# A nanobody interface on an HxlR-family regulator

The target was an HxlR-family DNA-binding transcriptional regulator from Nonomuraea maritima, possibly a single domain of the full protein.

Target sequence: MTRSRAQDPNVCGVTAAIAVIDGKWKTMLLWLLEAGPRRPGELRRLLPGLTEKVLTQTLREMEADGLVHREVHDVRPLKTEYSLTSFGRELSEAMAPLSDWGHRRLEKLAASQRIS

The site was largely helical. It combined a hydrophobic patch (M28, W31, L32, A35, L46 and L47), bordered by E34 and R38, with a more polar stretch running from S92 to E107.

The binder was a nanobody, numbered sequentially along its chain rather than by an antibody convention.

Starting sequence: EVQLVESGGGLVQAGGSLRLSCVASGIKLIYSIVAWYRQPPGNERDWVATIIYNIILYADSVKGRFTVSRDNAKNTLYLQMNSLEPEDTATYYCWDLHRKIWGQGTLVTVSS

Computed backbone of the complex, before any changes:
Amino acid sequence: MTRSRAQDPNVCGVTAAIAVIDGKWKTMLLWLLEAGPRRPGELRRLLPGLTEKVLTQTLREMEADGLVHREVHDVRPLKTEYSLTSFGRELSEAMAPLSDWGHRRLEKLAASQRIS
Amino acid sequence: EVQLVESGGGLVQAGGSLRLSCVASGIKLIYSIVAWYRQPPGNERDWVATIIYNIILYADSVKGRFTVSRDNAKNTLYLQMNSLEPEDTATYYCWDLHRKIWGQGTLVTVSS
Repeated sequence: MTRSRAQDPNVCGVTAAIAVIDGKWKTMLLWLLEAGPRRPGELRRLLPGLTEKVLTQTLREMEADGLVHREVHDVRPLKTEYSLTSFGRELSEAMAPLSDWGHRRLEKLAASQRIS
Repeated sequence: EVQLVESGGGLVQAGGSLRLSCVASGIKLIYSIVAWYRQPPGNERDWVATIIYNIILYADSVKGRFTVSRDNAKNTLYLQMNSLEPEDTATYYCWDLHRKIWGQGTLVTVSS
């Protein structure tokens, strides 16, 4: 890999965005963090099936992609919180119309199944 | 056109209960991310709770006292408020995350 993705004229921006949210948990974590900073333990309790190992890895990936910020508060006991960066919030906003389109498609499929 | 309409506000004594409704049109709430906010007199809007599909988040100040539920058949989001305190006095709004649309609000007044 001798070139960054940003320098490749054949990279579709939508494809690049999808790669950043690819995975079972990233879109849900973005939505959950829209409501404000969250501790890792709370995120795990809110998402059944999400293990500490998977959560840690997923948040690390999201931090590396610039989507979330980790804050360690110097209180007792130590308090770690994650929040959306401004860049992460931009992605969350960009996903909303795509989500609307997806839900309208689900409605069309449901209507077709009732007729057939 | 998407619309959110809140109702159920009123005057209640401290320690009392009240249930607010947010009726949606133009969207299906089962597919939506919708939040309750409140604006105390003379202050900024504060987050209260959010429903994200089947997940419900609460602000620390209301945990254990407030409960969100959704009736998909009526396309209505509810906020059940118990053990109300004067500090809960505010205009309560529902807000659609995706469309950035606010309802008109419903006033809740808690008297001591």

All structures and outcomes here were predicted by a structural model and, though plausible, remain unverified by experiment. Each trial was made on, and compared with, the best design so far, called the baseline. Swaps always refer to binder residues.

## The binder loops across the site

Trial 1 combined Y31N, I52L and Y53E, and the model judged the result less likely to bind. In CDR1, binder Y31 had rested against target H103 and E107. In CDR2, I52 had covered target W31 and L32, while Y53 met target M28 and H103. The variant had no reliable pose, and although losing aromatic surface may have hurt, no swap could be blamed individually.

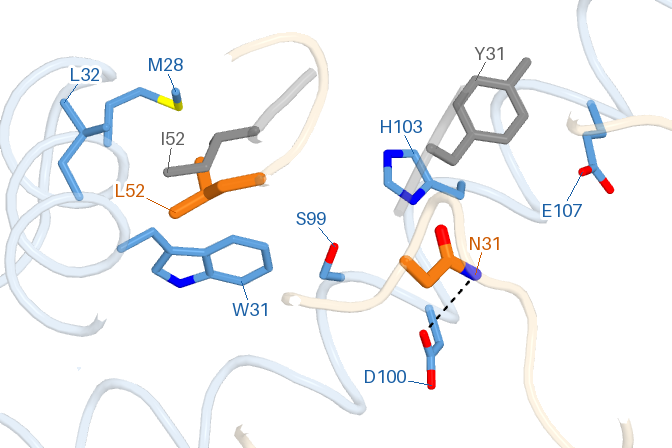
I52L and Y31N near target W31, L32, H103 and E107, with old side chains gray, new ones orange and target residues blue. Each close-up shows one of several predicted models, with close polar atoms joined by dashes; only those that persist from model to model count as bonds in the text.

Trial 2 made H98R alone, in CDR3, and lowered the predicted likelihood of binding. The histidine had fitted against target W31 and A96, whereas the arginine variant could not be placed with confidence. Target D100 lay nearby, so a positive charge was evidently not enough; the broad guanidinium group may have fitted poorly.

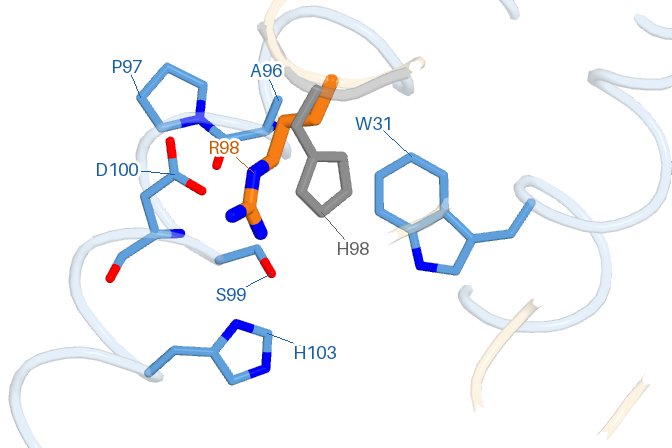
H98R laid onto the earlier design's pose, near target W31, A96 and D100.

In trial 3, I55L, H98R and R99K made binding far less likely, by the model. Binder I55 had touched target L46 and L47, and binder R99 had formed a salt bridge with target D100. No dependable pose remained. The drop exceeded that for H98R alone, suggesting that at least one of the conservative swaps added a cost.

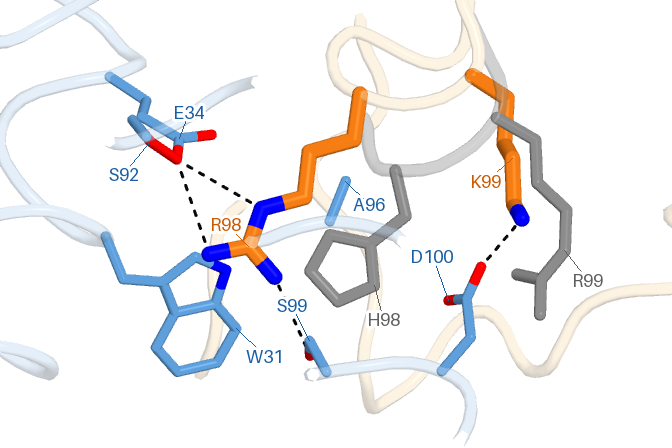
H98R and R99K near target W31, A96 and D100.

With K28T, Y31H and Y53F, trial 4 was predicted to be less likely to bind. Threonine gave up binder K28's salt bridge to target E107. The new histidine packed against and hydrogen-bonded to target H103 but no longer reached E107, and the phenylalanine made no lasting contact. Elsewhere, packing against target R38, W31 and E93 was lost, suggesting a wider loosening.

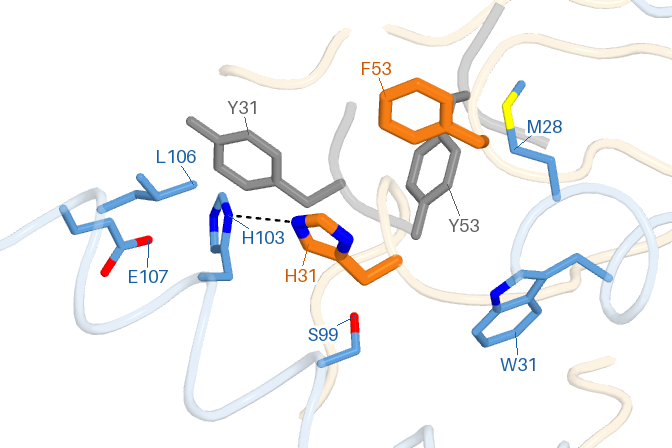
Y31H and Y53F near target M28, H103 and E107.

## The hydrophobic patch and its surroundings

Trial 5, L97I in CDR3, left the modelled chance of binding about the same. Leucine had touched target W31 and E34, while isoleucine, which branches closer to the backbone, kept only E34. Framework residue W47 also lost contact with target R38. Neither lost contact appeared essential, and leucine was retained.

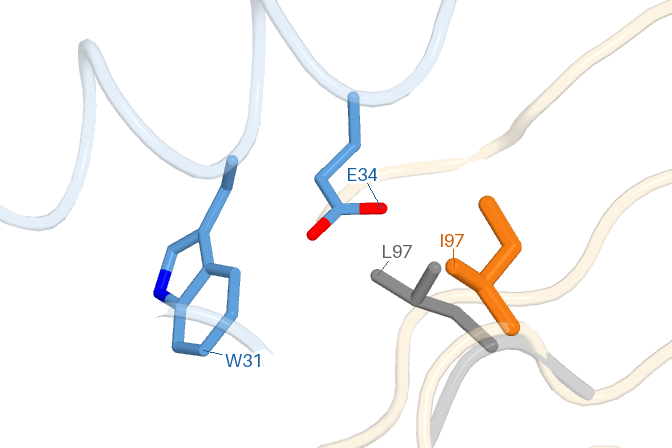
L97I beside target W31 and E34.

Trial 6 introduced L57Y in CDR2, and the design became far less likely to bind in the model. Leucine had nestled against target L32 and L46, an aliphatic match that tyrosine could not reproduce in any trustworthy pose. The larger, rigid ring probably lacked room there.

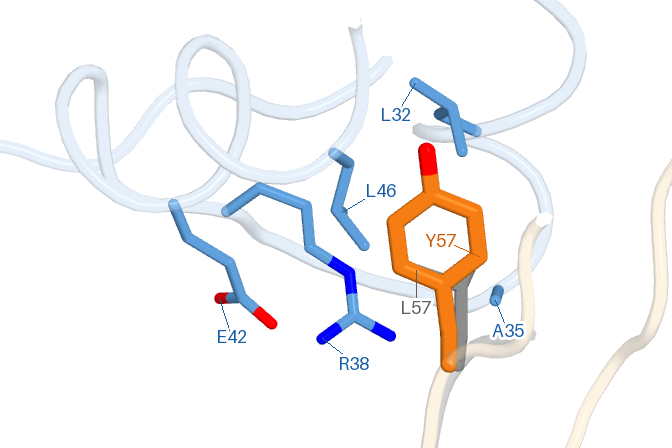
L57Y laid onto the earlier design's pose, near target L32, R38 and L46.

Trial 7 placed I30K in CDR1 and was more likely to bind, by the model. Neither residue touched the target consistently, and binder W47 lost its packing on target R38, so the contacts did not explain the gain. Lysine may simply have suited an exposed position. This became the baseline, in which binder I55 lay against target L32, binder L57 against target R38 and L46, and binder Y31 hydrogen-bonded to target E107.

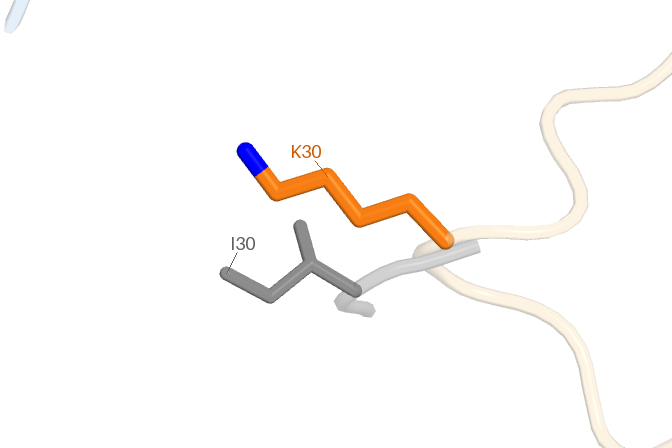
I30K, with no target residue close enough to be drawn.

For trial 8, the swaps were I33L, I52T and R99P, and predicted binding became far less likely. Both isoleucines had packed against target W31, and binder R99 had paired with target D100. Threonine offered less hydrophobic surface, while proline removed the charge and constrained the backbone. Any of the swaps could have contributed to the lack of a convincing pose.

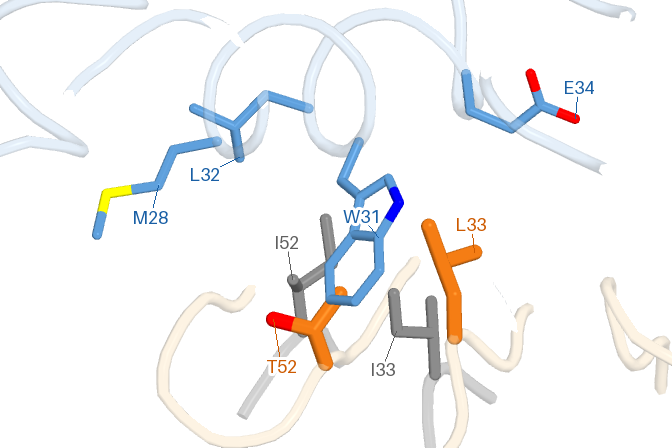
I33L and I52T near target W31 and L32.

Trial 9 brought together I55M, L57Y and L97P, which the model rated far less likely to bind. The original residues had covered target L32, R38, L46, W31 and E34, and the variant's placement was uncertain. Because L57Y had already been very costly alone, little could be inferred about its partners.

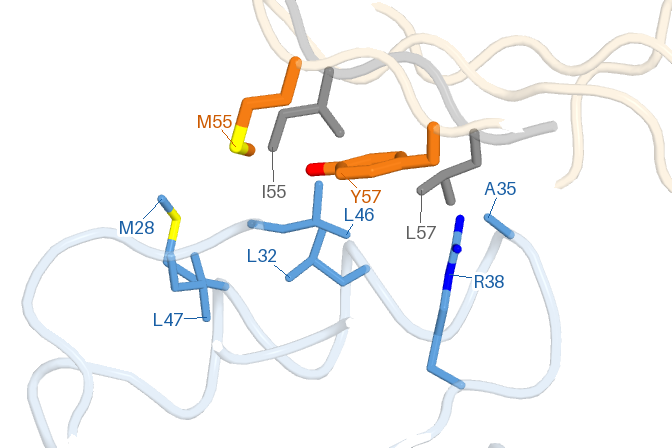
L57Y and I55M near target L32, R38 and L46.

## The polar stretch and the flanks of target W31

Trial 10, with Y31P, L97P and R99S, sharply reduced the computed likelihood of binding. The swaps removed side chains that had met target H103 and E107, W31 and E34, and D100, respectively. No reliable pose emerged, and the prolines may also have distorted CDR1 and CDR3.

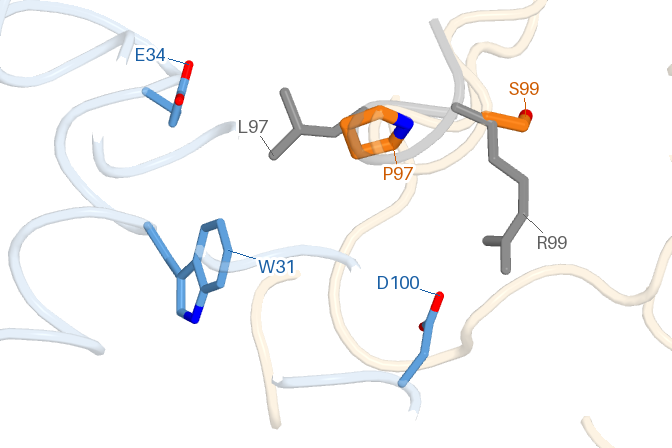
L97P and R99S laid onto the earlier design's pose, near target W31, E34 and D100.

T50F, I55Y and H98V followed in trial 11, leaving the design far less likely to bind, according to the model. Binder T50 had only grazed target A35, and binder I55 had leaned on target L32. Aromatic rings may have crowded these positions, while valine lacked histidine's reach toward target W31 and A96. Without a confident placement, these remained conjectures.

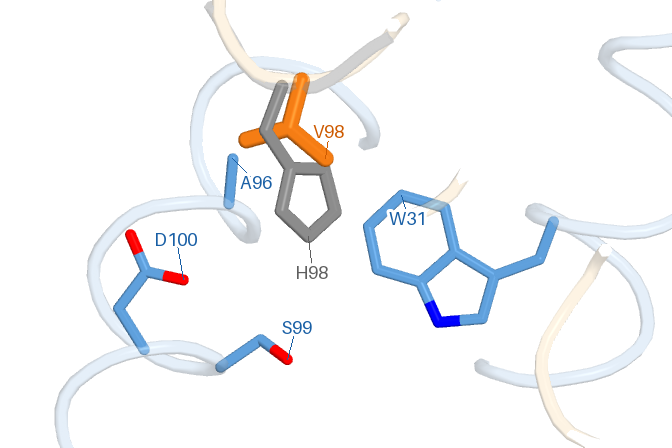
H98V laid onto the earlier design's pose, near target W31 and A96.

Trial 12 carried K28V, Y31D and R99Y, and was also predicted to be far less likely to bind. It removed the positive partners of target E107 and D100, and put an acid where tyrosine had hydrogen-bonded to E107. Poorer charge matching was a plausible reason that no settled pose was found.

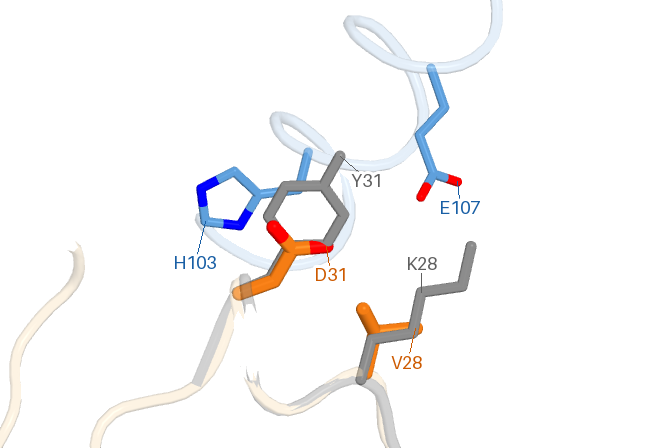
Y31D and K28V laid onto the earlier design's pose, near target H103 and E107.

In trial 13, Y31W, L57A and H98Y brought a large fall in the modelled chance of binding. Larger rings replaced the residues facing target H103 and E107, and W31 and A96, while alanine shortened the side chain facing target R38 and L46. The pose was unreliable, so crowding could not be distinguished from lost packing.

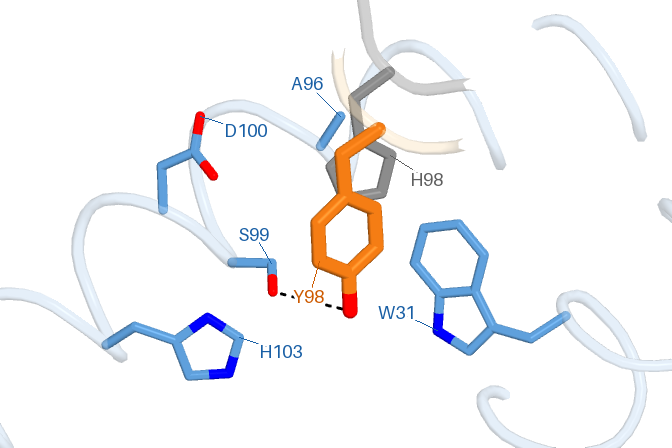
H98Y near target W31, A96 and D100.

Trial 14 combined Y31H, I33L and L57Y; by the model, binding was far less likely. These positions had engaged target H103 and E107, W31, and R38 and L46, but the variant had no dependable placement. As in trial 9, the tyrosine at binder position 57 might have sufficed to cause the loss.

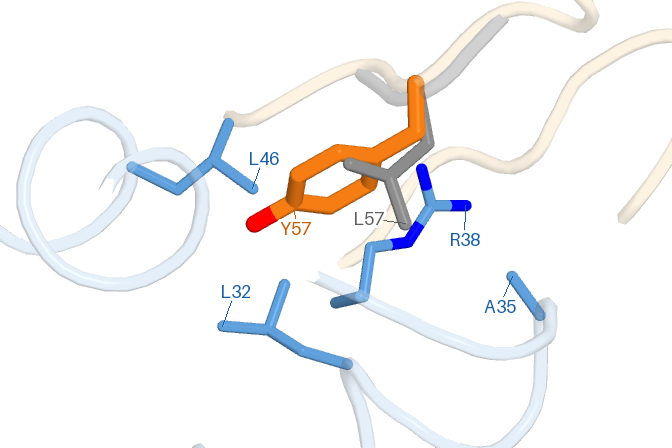
L57Y laid onto the earlier design's pose, near target L32, R38 and L46.

K30I, I33K and H98R made up trial 15, which the model found far less likely to bind. K30I undid the earlier favorable swap, and H98R repeated an unfavorable one. I33K put a charge where a hydrophobic side chain had met target W31, perhaps at a further cost, though no reliable pose was available to show it.

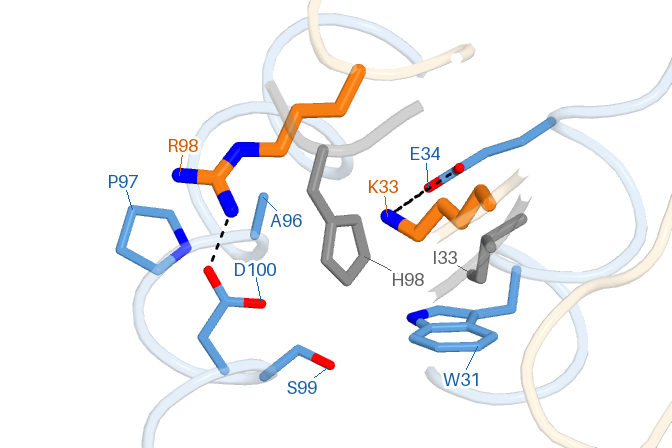
H98R and I33K near target W31, A96 and D100.

Trial 16 made V34I in CDR1, with essentially no change in the predicted likelihood of binding. Neither side chain engaged the target steadily. Binder Y31 gained a backbone hydrogen bond to target H103, but the baseline was kept.

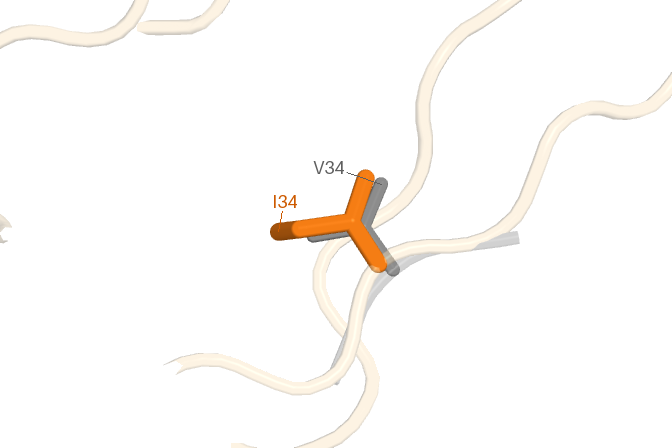
V34I, with no target residue near enough to be drawn.

Trial 17 joined V34I to L97R and H98K, and the model considered it more likely to bind. Binder R97 preserved leucine's packing on target W31 and E34 and added salt bridges to E34 and E93. Binder K98 gave up target W31 but kept A96, hydrogen-bonded to S99 and H103, and formed a salt bridge with D100. Its slender chain may have fitted where arginine had not. Since V34I alone had been neutral and again made no steady contact, the CDR3 pair probably supplied the gain, although neither was isolated. All three swaps entered the baseline.

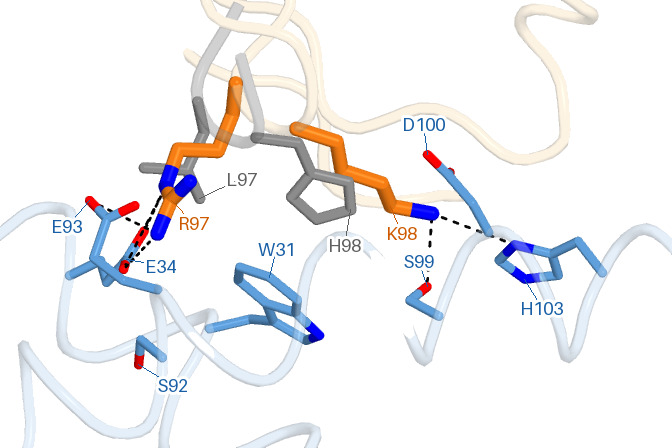
H98K and L97R among target W31, E34, E93, S99, D100 and H103.

In trial 18, S32G, Y53M and N54D raised the modelled likelihood of binding. Binder Y53 had packed on target M28 and H103 and hydrogen-bonded to target S99; methionine kept only the hydrophobic contact with M28. Binder positions 32 and 54 made no steady contact before or after. The contacts did not account for the gain, though altered loop geometry might have. These swaps were carried forward together.

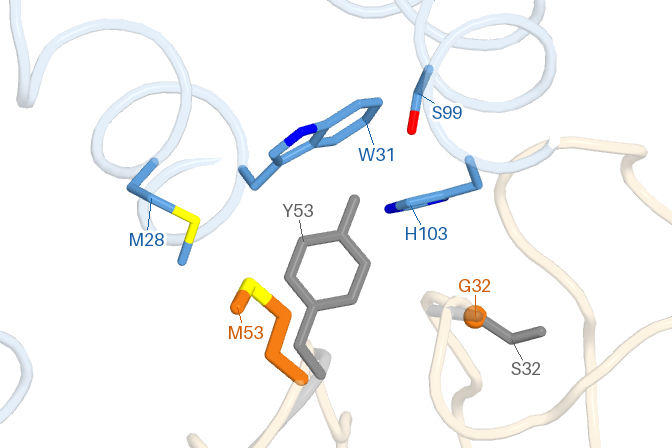
Y53M and S32G near target M28, W31, S99 and H103.

## The whole interface

The best design was that of trial 18, carrying I30K, S32G, V34I, Y53M, N54D, L97R and H98K. By the model, it was far more likely to bind than the starting nanobody, although its interface was predicted with only moderate confidence.

Final sequence: EVQLVESGGGLVQAGGSLRLSCVASGIKLKYGIIAWYRQPPGNERDWVATIIMDIILYADSVKGRFTVSRDNAKNTLYLQMNSLEPEDTATYYCWDRKRKIWGQGTLVTVSS

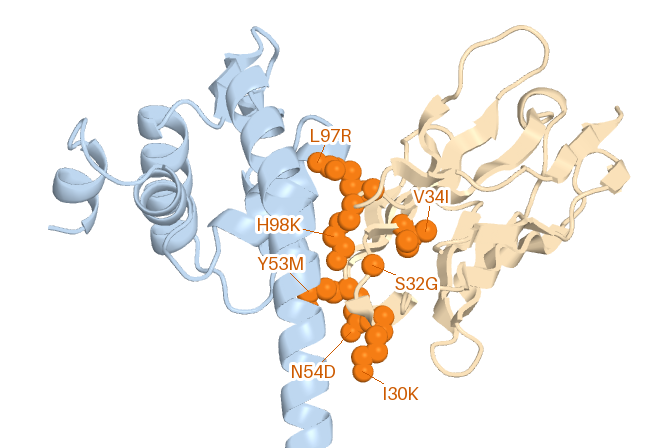
The final complex, with the target pale blue, the binder pale orange and side chains that differ from the start as orange spheres.

The predictions favored aliphatic side chains over the hydrophobic patch: binder I33 and I52 on target W31, I55 on L32 and L46, L57 on L46 and R38, and M53 on M28. Framework W47 added cover over target A35.

Around this patch, they favored long, positive side chains facing the target's acids: binder R97 with E34 and E93, K98 and R99 with D100, K100 with E93, and K28 with E107. Binder Y31 supplied a ring against target H103 and a hydrogen bond to E107. Away from direct contact, lysine was preferred to isoleucine at binder position 30.

The clearest swaps to avoid were L57Y and H98R, each unfavorable alone. On weaker evidence from combined swaps, the predictions also disfavored loop prolines, added aromatic bulk, polar replacements for the isoleucines on target W31, and removal of the positive partners of target D100 and E107.